Binding an acidic helix on a Streptomyces GIY-YIG nuclease family protein

Carboxylate groups are well solvated, and a binder that covers them must replace the hydrogen bonds they make with water. Hydrophobic side chains call instead for close, nonpolar packing. This site, on a GIY-YIG nuclease family protein from Streptomyces, poses both problems within a few turns of one helix and its neighbouring loops.

Target sequence: MLVHNCNKNQGIYVFNDLTKPGHVYVGKTNDFNVRLAKHIQLGRLADKADAICVHVCGDDTELRITEHIFKDQFQKMGIKLSSGIEGYGRNLYNARKYAVQLELPFEK

Starting nanobody (VHH): QVQLVESGGGLVQAGGSLRLSCAASGFTIIDNTMAWYRQAPGKEREWVAAIRVRSGTPKYADSVKGRFTISRDNAKNTVYLQMNSLKPEDTAVYYCYTHRGREYWGQGTQVTVSA

This is the structural model for those sequences.
Amino acid sequence: MLVHNCNKNQGIYVFNDLTKPGHVYVGKTNDFNVRLAKHIQLGRLADKADAICVHVCGDDTELRITEHIFKDQFQKMGIKLSSGIEGYGRNLYNARKYAVQLELPFEK
Amino acid sequence: QVQLVESGGGLVQAGGSLRLSCAASGFTIIDNTMAWYRQAPGKEREWVAAIRVRSGTPKYADSVKGRFTISRDNAKNTVYLQMNSLKPEDTAVYYCYTHRGREYWGQGTQVTVSA
Repeated sequence: MLVHNCNKNQGIYVFNDLTKPGHVYVGKTNDFNVRLAKHIQLGRLADKADAICVHVCGDDTELRITEHIFKDQFQKMGIKLSSGIEGYGRNLYNARKYAVQLELPFEK
Repeated sequence: QVQLVESGGGLVQAGGSLRLSCAASGFTIIDNTMAWYRQAPGKEREWVAAIRVRSGTPKYADSVKGRFTISRDNAKNTVYLQMNSLKPEDTAVYYCYTHRGREYWGQGTQVTVSA
């Protein structure tokens, strides 16, 4: 009956990228724990708790669409993104504000 | 191989209508979300609309709500975008999109809306 995966471990994550000062990393994942651990291994993130995670209930198409919307909104706010997109990096306040608009919980 | 083919673009005056089609092959769209994006000259691609094909549940970007309708025909393995009350700012190449293990994009169809 359910057409789309409601995997509570998937969604959009956002953090201040330690390898690119002043830049925010925005990404998507089907598994927050696995993906954030890789960013910690790469030195981009110190602790999973330093990331804001926004759950997205839907398939990979919807997940990618949501990532595009987040990146576009951050760029309009002047936030610099680690993916090479120009923008002035801001703080997690804006990410939390956007997450509240989507009514998605933070998960540990 | 997975292929998405758009059609139905053209030149239309402001206030007019067009209906775009995206015929999918190489997979059955029923278990996927299908989407439309558009790209105006000198701009980045932007999301327009999406549909969860099985349920028929649509979603729209704010800029097109109330004017555009996304729909599907499962028997034809095709998704549609009905565009009404067209404005010059809707001028763009329109792309069909899905993610199925990887991203798939159509070739695009040009929509030009003259004042």

Every structure and outcome here reflects how a computational model sees the interface, and none comes from an experiment. Residues are numbered sequentially along each chain, without an antibody numbering scheme.

In the starting model, the binder's three CDR loops gather around target Asp59, Asp60, Thr61 and Glu62. Its framework residues Tyr37 and Trp47 lie farther along the helix, together covering target Ile65, His68 and Ile69.

1. Thr33Arg, in CDR1, has a strongly negative predicted effect relative to the starting design. Binder Thr33 rests against target Thr61 and Glu62, hydrogen bonding through its backbone to Asp59 and Thr61 and through its hydroxyl to Asp59 and Glu62. With arginine, the model finds no reliable binding arrangement. A positive charge might seem suited to these acids, but the long side chain probably does not fit.

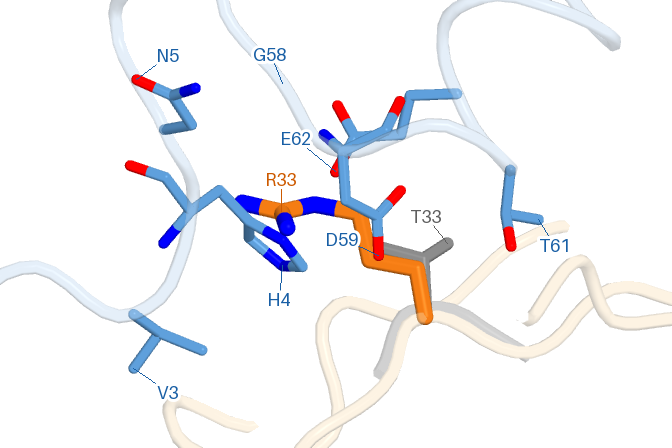
Thr33Arg is overlaid on the earlier pose, with the old side chain gray, the new one orange, and target residues including Asp59, Thr61 and Glu62 blue. Dashes in these pictures mark polar contacts in a single prediction; the description keeps to bonds found in a majority of the models.

2. Tyr97Ser, at the base of CDR3, underperforms the starting design in silico by a wide margin. The tyrosine lies against target Thr61 and Arg64, whereas serine makes no consistent contact. Binder Tyr37 also loses its packing with target Ile65 and its hydrogen bond to His68, and binder Arg54 leaves target Val3. The ring may therefore help seat the wider interface.

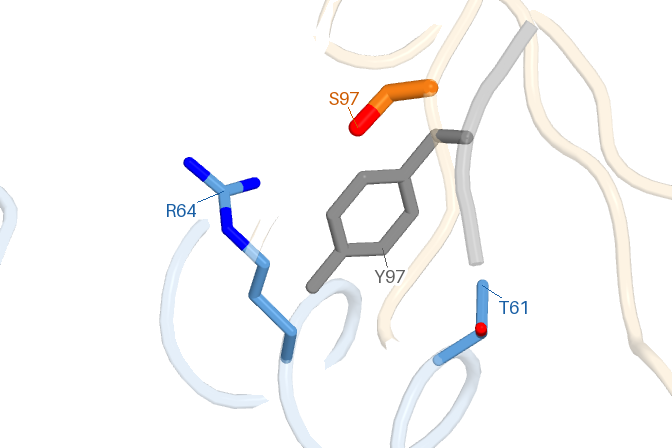
Tyr97Ser is shown beside target Thr61 and Arg64.

3. For Ala35Leu/Tyr97Lys, the predicted effect is strongly negative. Ala35 in CDR1 only grazes target Ile65, while binder Tyr97 covers target Thr61 and Arg64. The variant cannot be placed with confidence. Leucine may crowd the helix, or lysine may be repelled by Arg64, but the two effects cannot be separated.

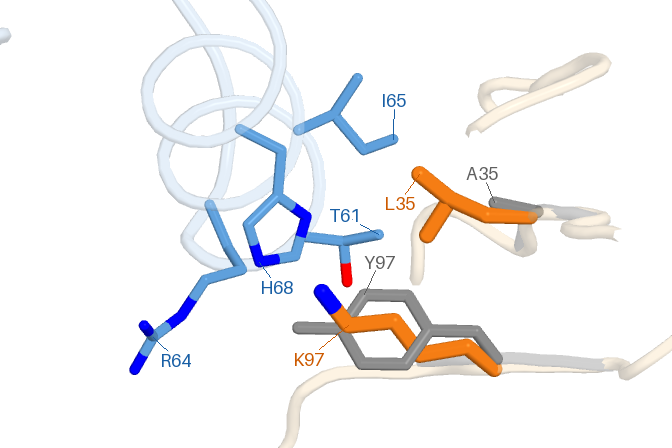
Ala35Leu/Tyr97Lys is superimposed on the earlier pose near target Thr61, Arg64, Ile65 and His68.

4. Thr33Ala greatly underperforms the starting design in silico. Alanine lacks the hydroxyl that bonds to target Asp59 and Glu62, and no dependable pose emerges. Since a smaller residue should cause no crowding, the position appears to need the polar group as well as a compact shape.

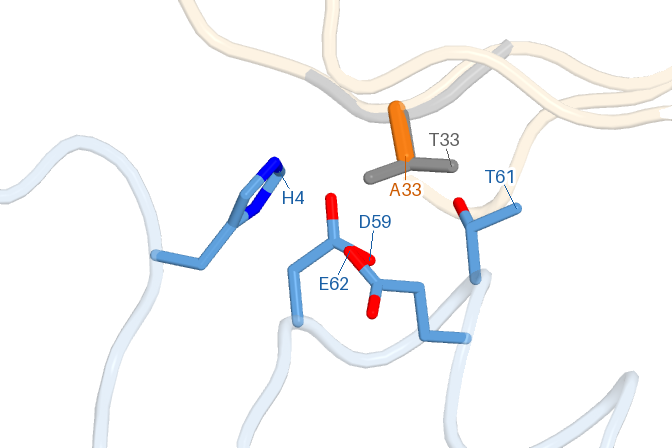
Thr33Ala is laid onto the earlier pose with target His4, Asp59, Thr61 and Glu62.

5. Thr33Ala/Lys59Arg carries a large negative predicted effect. Lys59 in CDR2 has no persistent target partner, and the variant's placement is uncertain. Removing the binder's Thr33 hydroxyl could account for the outcome alone, and exchanging one basic residue for another does not rescue it.

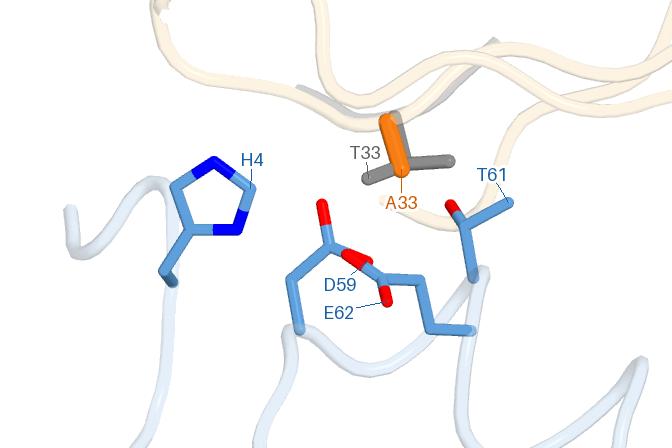
The Thr33Ala substitution appears with target His4, Asp59, Thr61 and Glu62.

6. Thr33Asn/Arg52Ile underperforms the starting design severely in silico. Arg52 in CDR2 forms a salt bridge with target Glu62, hydrogen bonds to the Cys57 backbone and leans against His4 and Glu62. Isoleucine cannot supply those polar interactions, and asparagine changes the hydrogen bonding geometry at binder position 33. Either could explain why the model settles on no clear pose.

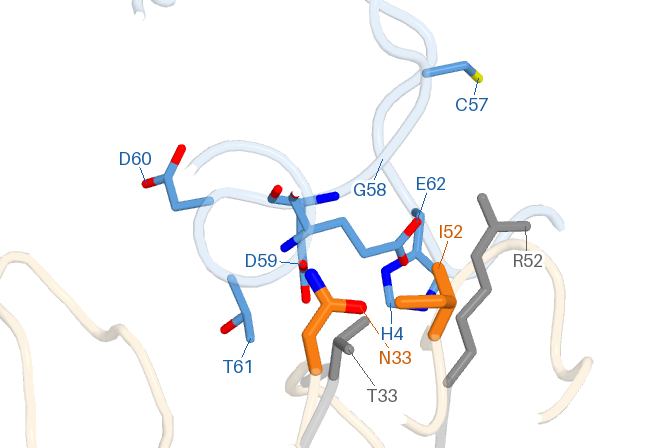
Thr33Asn/Arg52Ile is overlaid on the earlier pose near target His4, Cys57, Asp59 and Glu62.

7. With Thr33Ala/Arg54Trp, the predicted effect is sharply negative. Arg54 in CDR2 originally touches target Val3. Tryptophan offers more nonpolar surface, yet the variant has no trustworthy placement. Because Thr33Ala is so damaging alone, this says little about tryptophan itself.

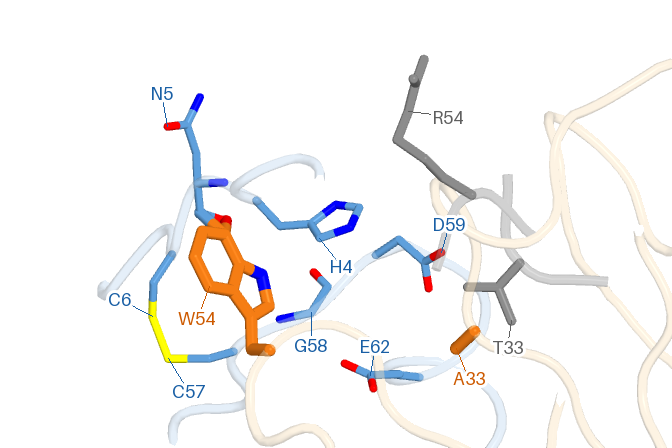
Thr33Ala/Arg54Trp is drawn with target residues including His4, Cys57, Asp59 and Glu62.

8. Thr33Val/Arg52Asn heavily underperforms the starting design in silico. Valine keeps threonine's shape without its hydroxyl, while asparagine lacks arginine's reach and charge. Both substitutions remove polar partners of target Glu62, which may be why no convincing complex is found, although neither is isolated here.

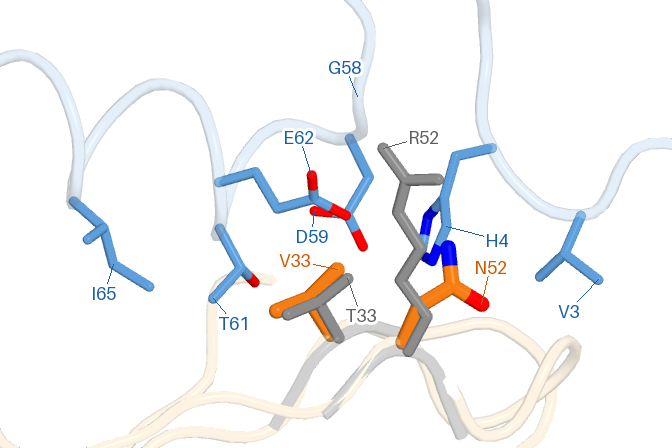
Thr33Val/Arg52Asn is superimposed on the earlier pose beside target His4, Asp59, Thr61 and Glu62.

9. Lys59Ser/Tyr97Phe outperforms the starting design in silico and becomes the best design so far. Where lysine had no lasting contact, binder Ser59 hydrogen bonds to the backbone of target Pro105 and nestles against Pro105 and Phe106. Binder Trp47 also gains contact with Pro105. Binder Phe97 keeps the packing against target Thr61 and Arg64, suggesting that tyrosine's hydroxyl is dispensable. The short serine plausibly lets the target's C-terminal loop approach, but the gain belongs to the pair, and both are carried forward.

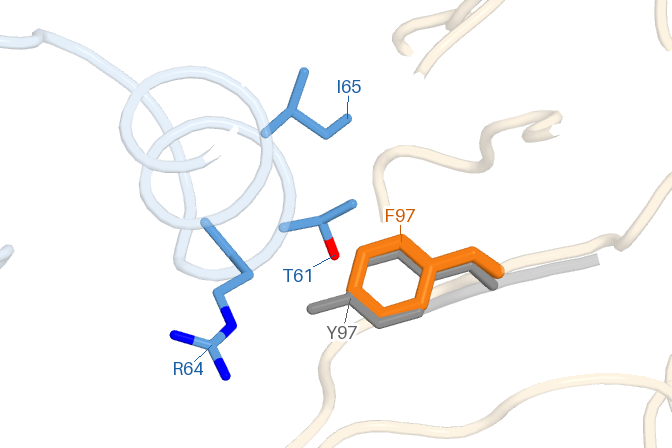
The Tyr97Phe substitution is shown with target Thr61, Arg64 and Ile65.

10. Arg52Gly has a strongly negative predicted effect against the best design so far. In that design, the arginine pairs with target Glu62 and hydrogen bonds to the backbones of Cys57 and Glu107. Glycine removes the whole side chain, and the pose becomes unreliable. This single substitution supports a role for binder Arg52 as an anchor.

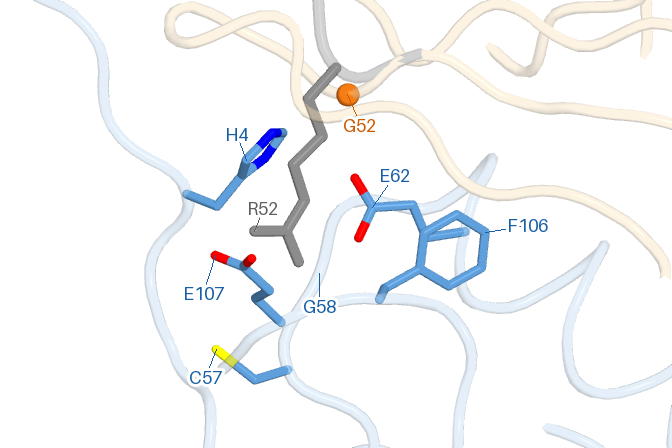
Arg52Gly is laid onto the earlier pose near target Cys57, Glu62, Phe106 and Glu107.

11. For Thr33Ser, the predicted effect is roughly neutral, and threonine stays. Serine preserves the backbone hydrogen bonds, the hydroxyl bond to target Asp59 and the packing against Thr61 and Glu62, but loses the hydrogen bond to Glu62. Elsewhere, binder Asn32 bonds to target Thr61, and binder Ala35 and Val53 meet target Ile65 and Asp59, respectively, without a net benefit. Set beside alanine and arginine, serine suggests that a small side chain bearing a hydroxyl is what matters.

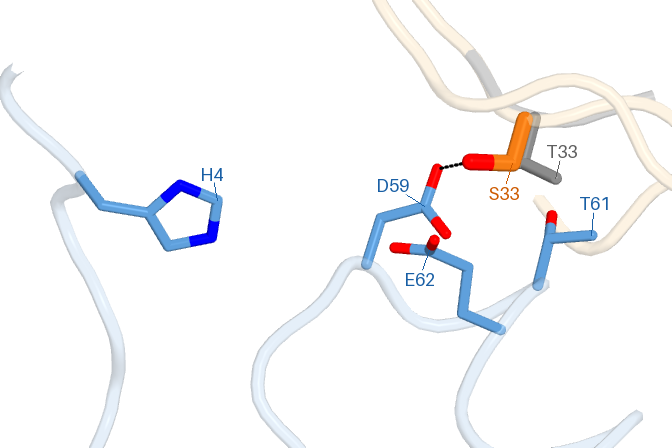
Thr33Ser appears among target His4, Asp59, Thr61 and Glu62.

12. His99Gly, in CDR3, has a positive predicted effect and joins the best design so far. Histidine's packing against target Asp60 and Thr61 disappears, while the backbone hydrogen bond to Thr61 survives. The pose shifts: binder Phe97 now also reaches target Ile65 and His68, and the backbone of binder Arg100 bonds to target Asp60. Glycine's small size and flexibility may let the loop settle more closely on the helix.

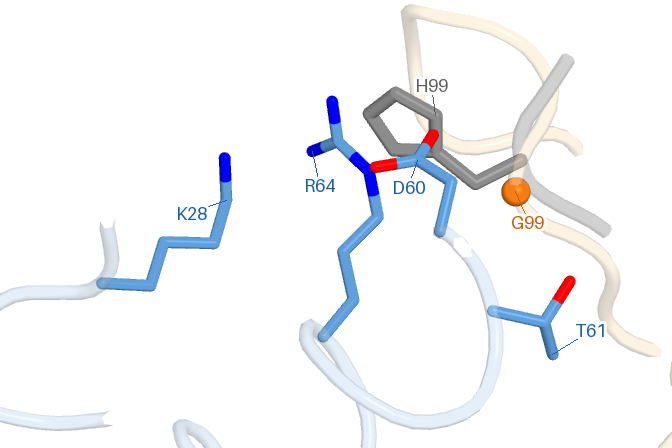
His99Gly is drawn with target Lys28, Asp60, Thr61 and Arg64.

13. Thr33Arg, made in this new background, underperforms the best design so far by a large margin in silico. Threonine here has no hydrogen bond to target Glu62, but retains those to Asp59 and Thr61. Arginine again leaves the complex poorly defined, so the shifted pose apparently offers it no more room.

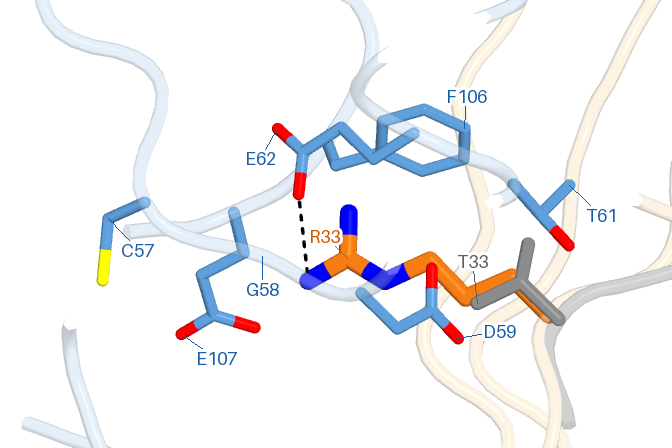
Thr33Arg is shown with target residues including Asp59, Thr61, Glu62 and Phe106.

14. The predicted effect of Arg52Asp is strongly negative. Arginine supplies the salt bridge to target Glu62 and a hydrogen bond to the Cys57 backbone, and with aspartate no secure placement is found. A short, negative side chain cannot replace those interactions and is probably repelled by the acidic surface.

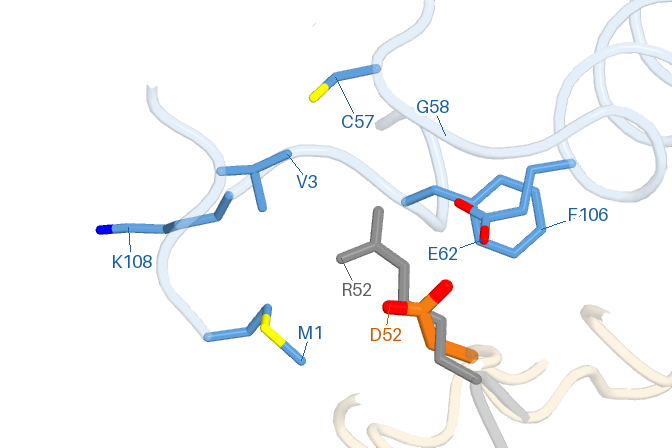
Arg52Asp is overlaid on the earlier pose beside target Val3, Cys57, Glu62 and Phe106.

15. Thr98Ser/Gly101Lys, both in CDR3, underperforms the best design so far in silico. Binder Thr98 hydrogen bonds to target Thr61, which serine only brushes. The binder's Gly101 backbone bonds to target Asp60 and Arg64, whereas lysine keeps only the Arg64 link. Binder Arg100 also loses its bond to Asp60, binder Glu103 loses its salt bridge to Arg64, and binder Asp62 approaches the like charge of target Glu103. New backbone bonds from binder Gly99 to target Arg64 and from binder Arg100 to target Thr61 apparently fail to compensate. Either substitution could drive this rearrangement.

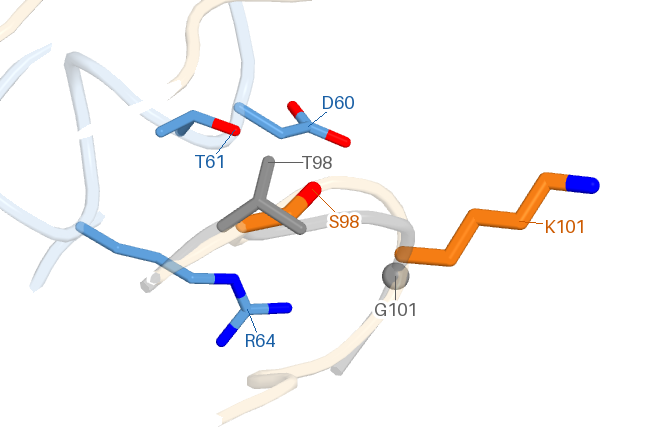
Thr98Ser/Gly101Lys appears beside target Asp60, Thr61 and Arg64.

16. Thr33Asn/Gly99Gln produces a large negative predicted effect. Both original residues hydrogen bond to target Thr61 through their backbones, and the variant yields no credible pose. Asparagine may disturb the fit at target Asp59, while glutamine restores bulk where removing it helped. Their shares of the loss are unknown.

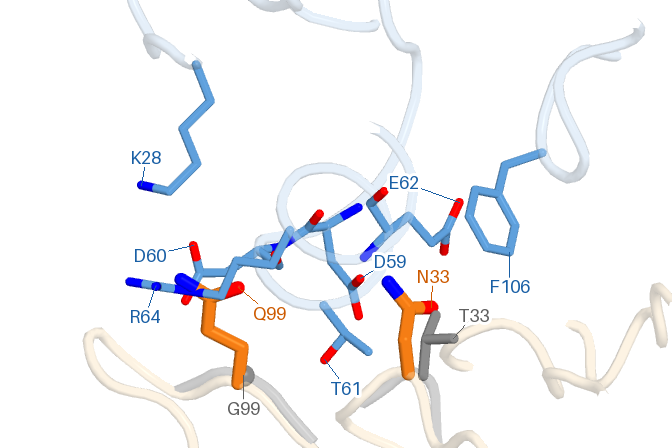
Thr33Asn/Gly99Gln is superimposed on the earlier pose near target Asp59, Asp60, Thr61 and Glu62.

The best design overall is Lys59Ser/Tyr97Phe/His99Gly. It far outperforms the starting nanobody in silico, although confidence in its predicted interface is only moderate.

Final sequence: QVQLVESGGGLVQAGGSLRLSCAASGFTIIDNTMAWYRQAPGKEREWVAAIRVRSGTPSYADSVKGRFTISRDNAKNTVYLQMNSLKPEDTAVYYCFTGRGREYWGQGTQVTVSA

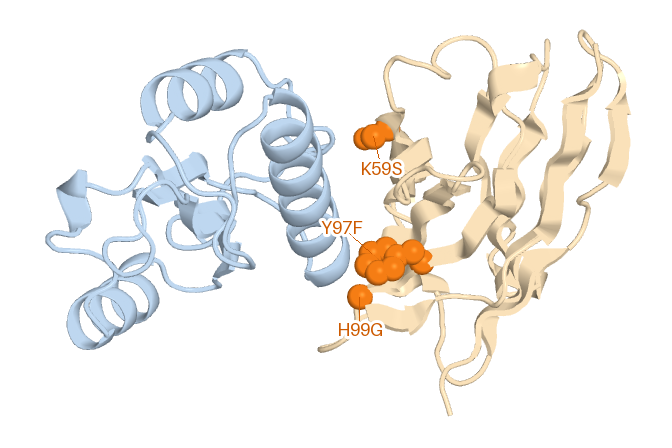
The final complex is shown with the target pale blue, the binder pale orange and the substituted side chains as orange spheres.

At the acidic end of the target helix, the predictions favor precisely placed polar groups. Binder position 33 suits threonine or serine, with a hydroxyl for target Asp59. Position 52 suits arginine, which reaches both target Glu62 and the Cys57 backbone. In CDR3, the favored loop combines Thr98 with glycines at 99 and 101, presenting its backbone to target Asp60, Thr61 and Arg64, while binder Glu103 pairs with Arg64.

Farther along the helix, the modelled interface rests on the binder's aromatic Tyr37, Trp47 and Phe97, which together cover target Ile65, His68 and Ile69. Small binder residues, Ser59 and Ala50, meet the target loop at Pro105 and Phe106, though the serine is tested only alongside Phe97. The predictions argue against adding bulk or losing the hydroxyl at binder position 33, removing or reversing the charge at 52, giving up the ring at 97, and placing large side chains in the CDR3 turn.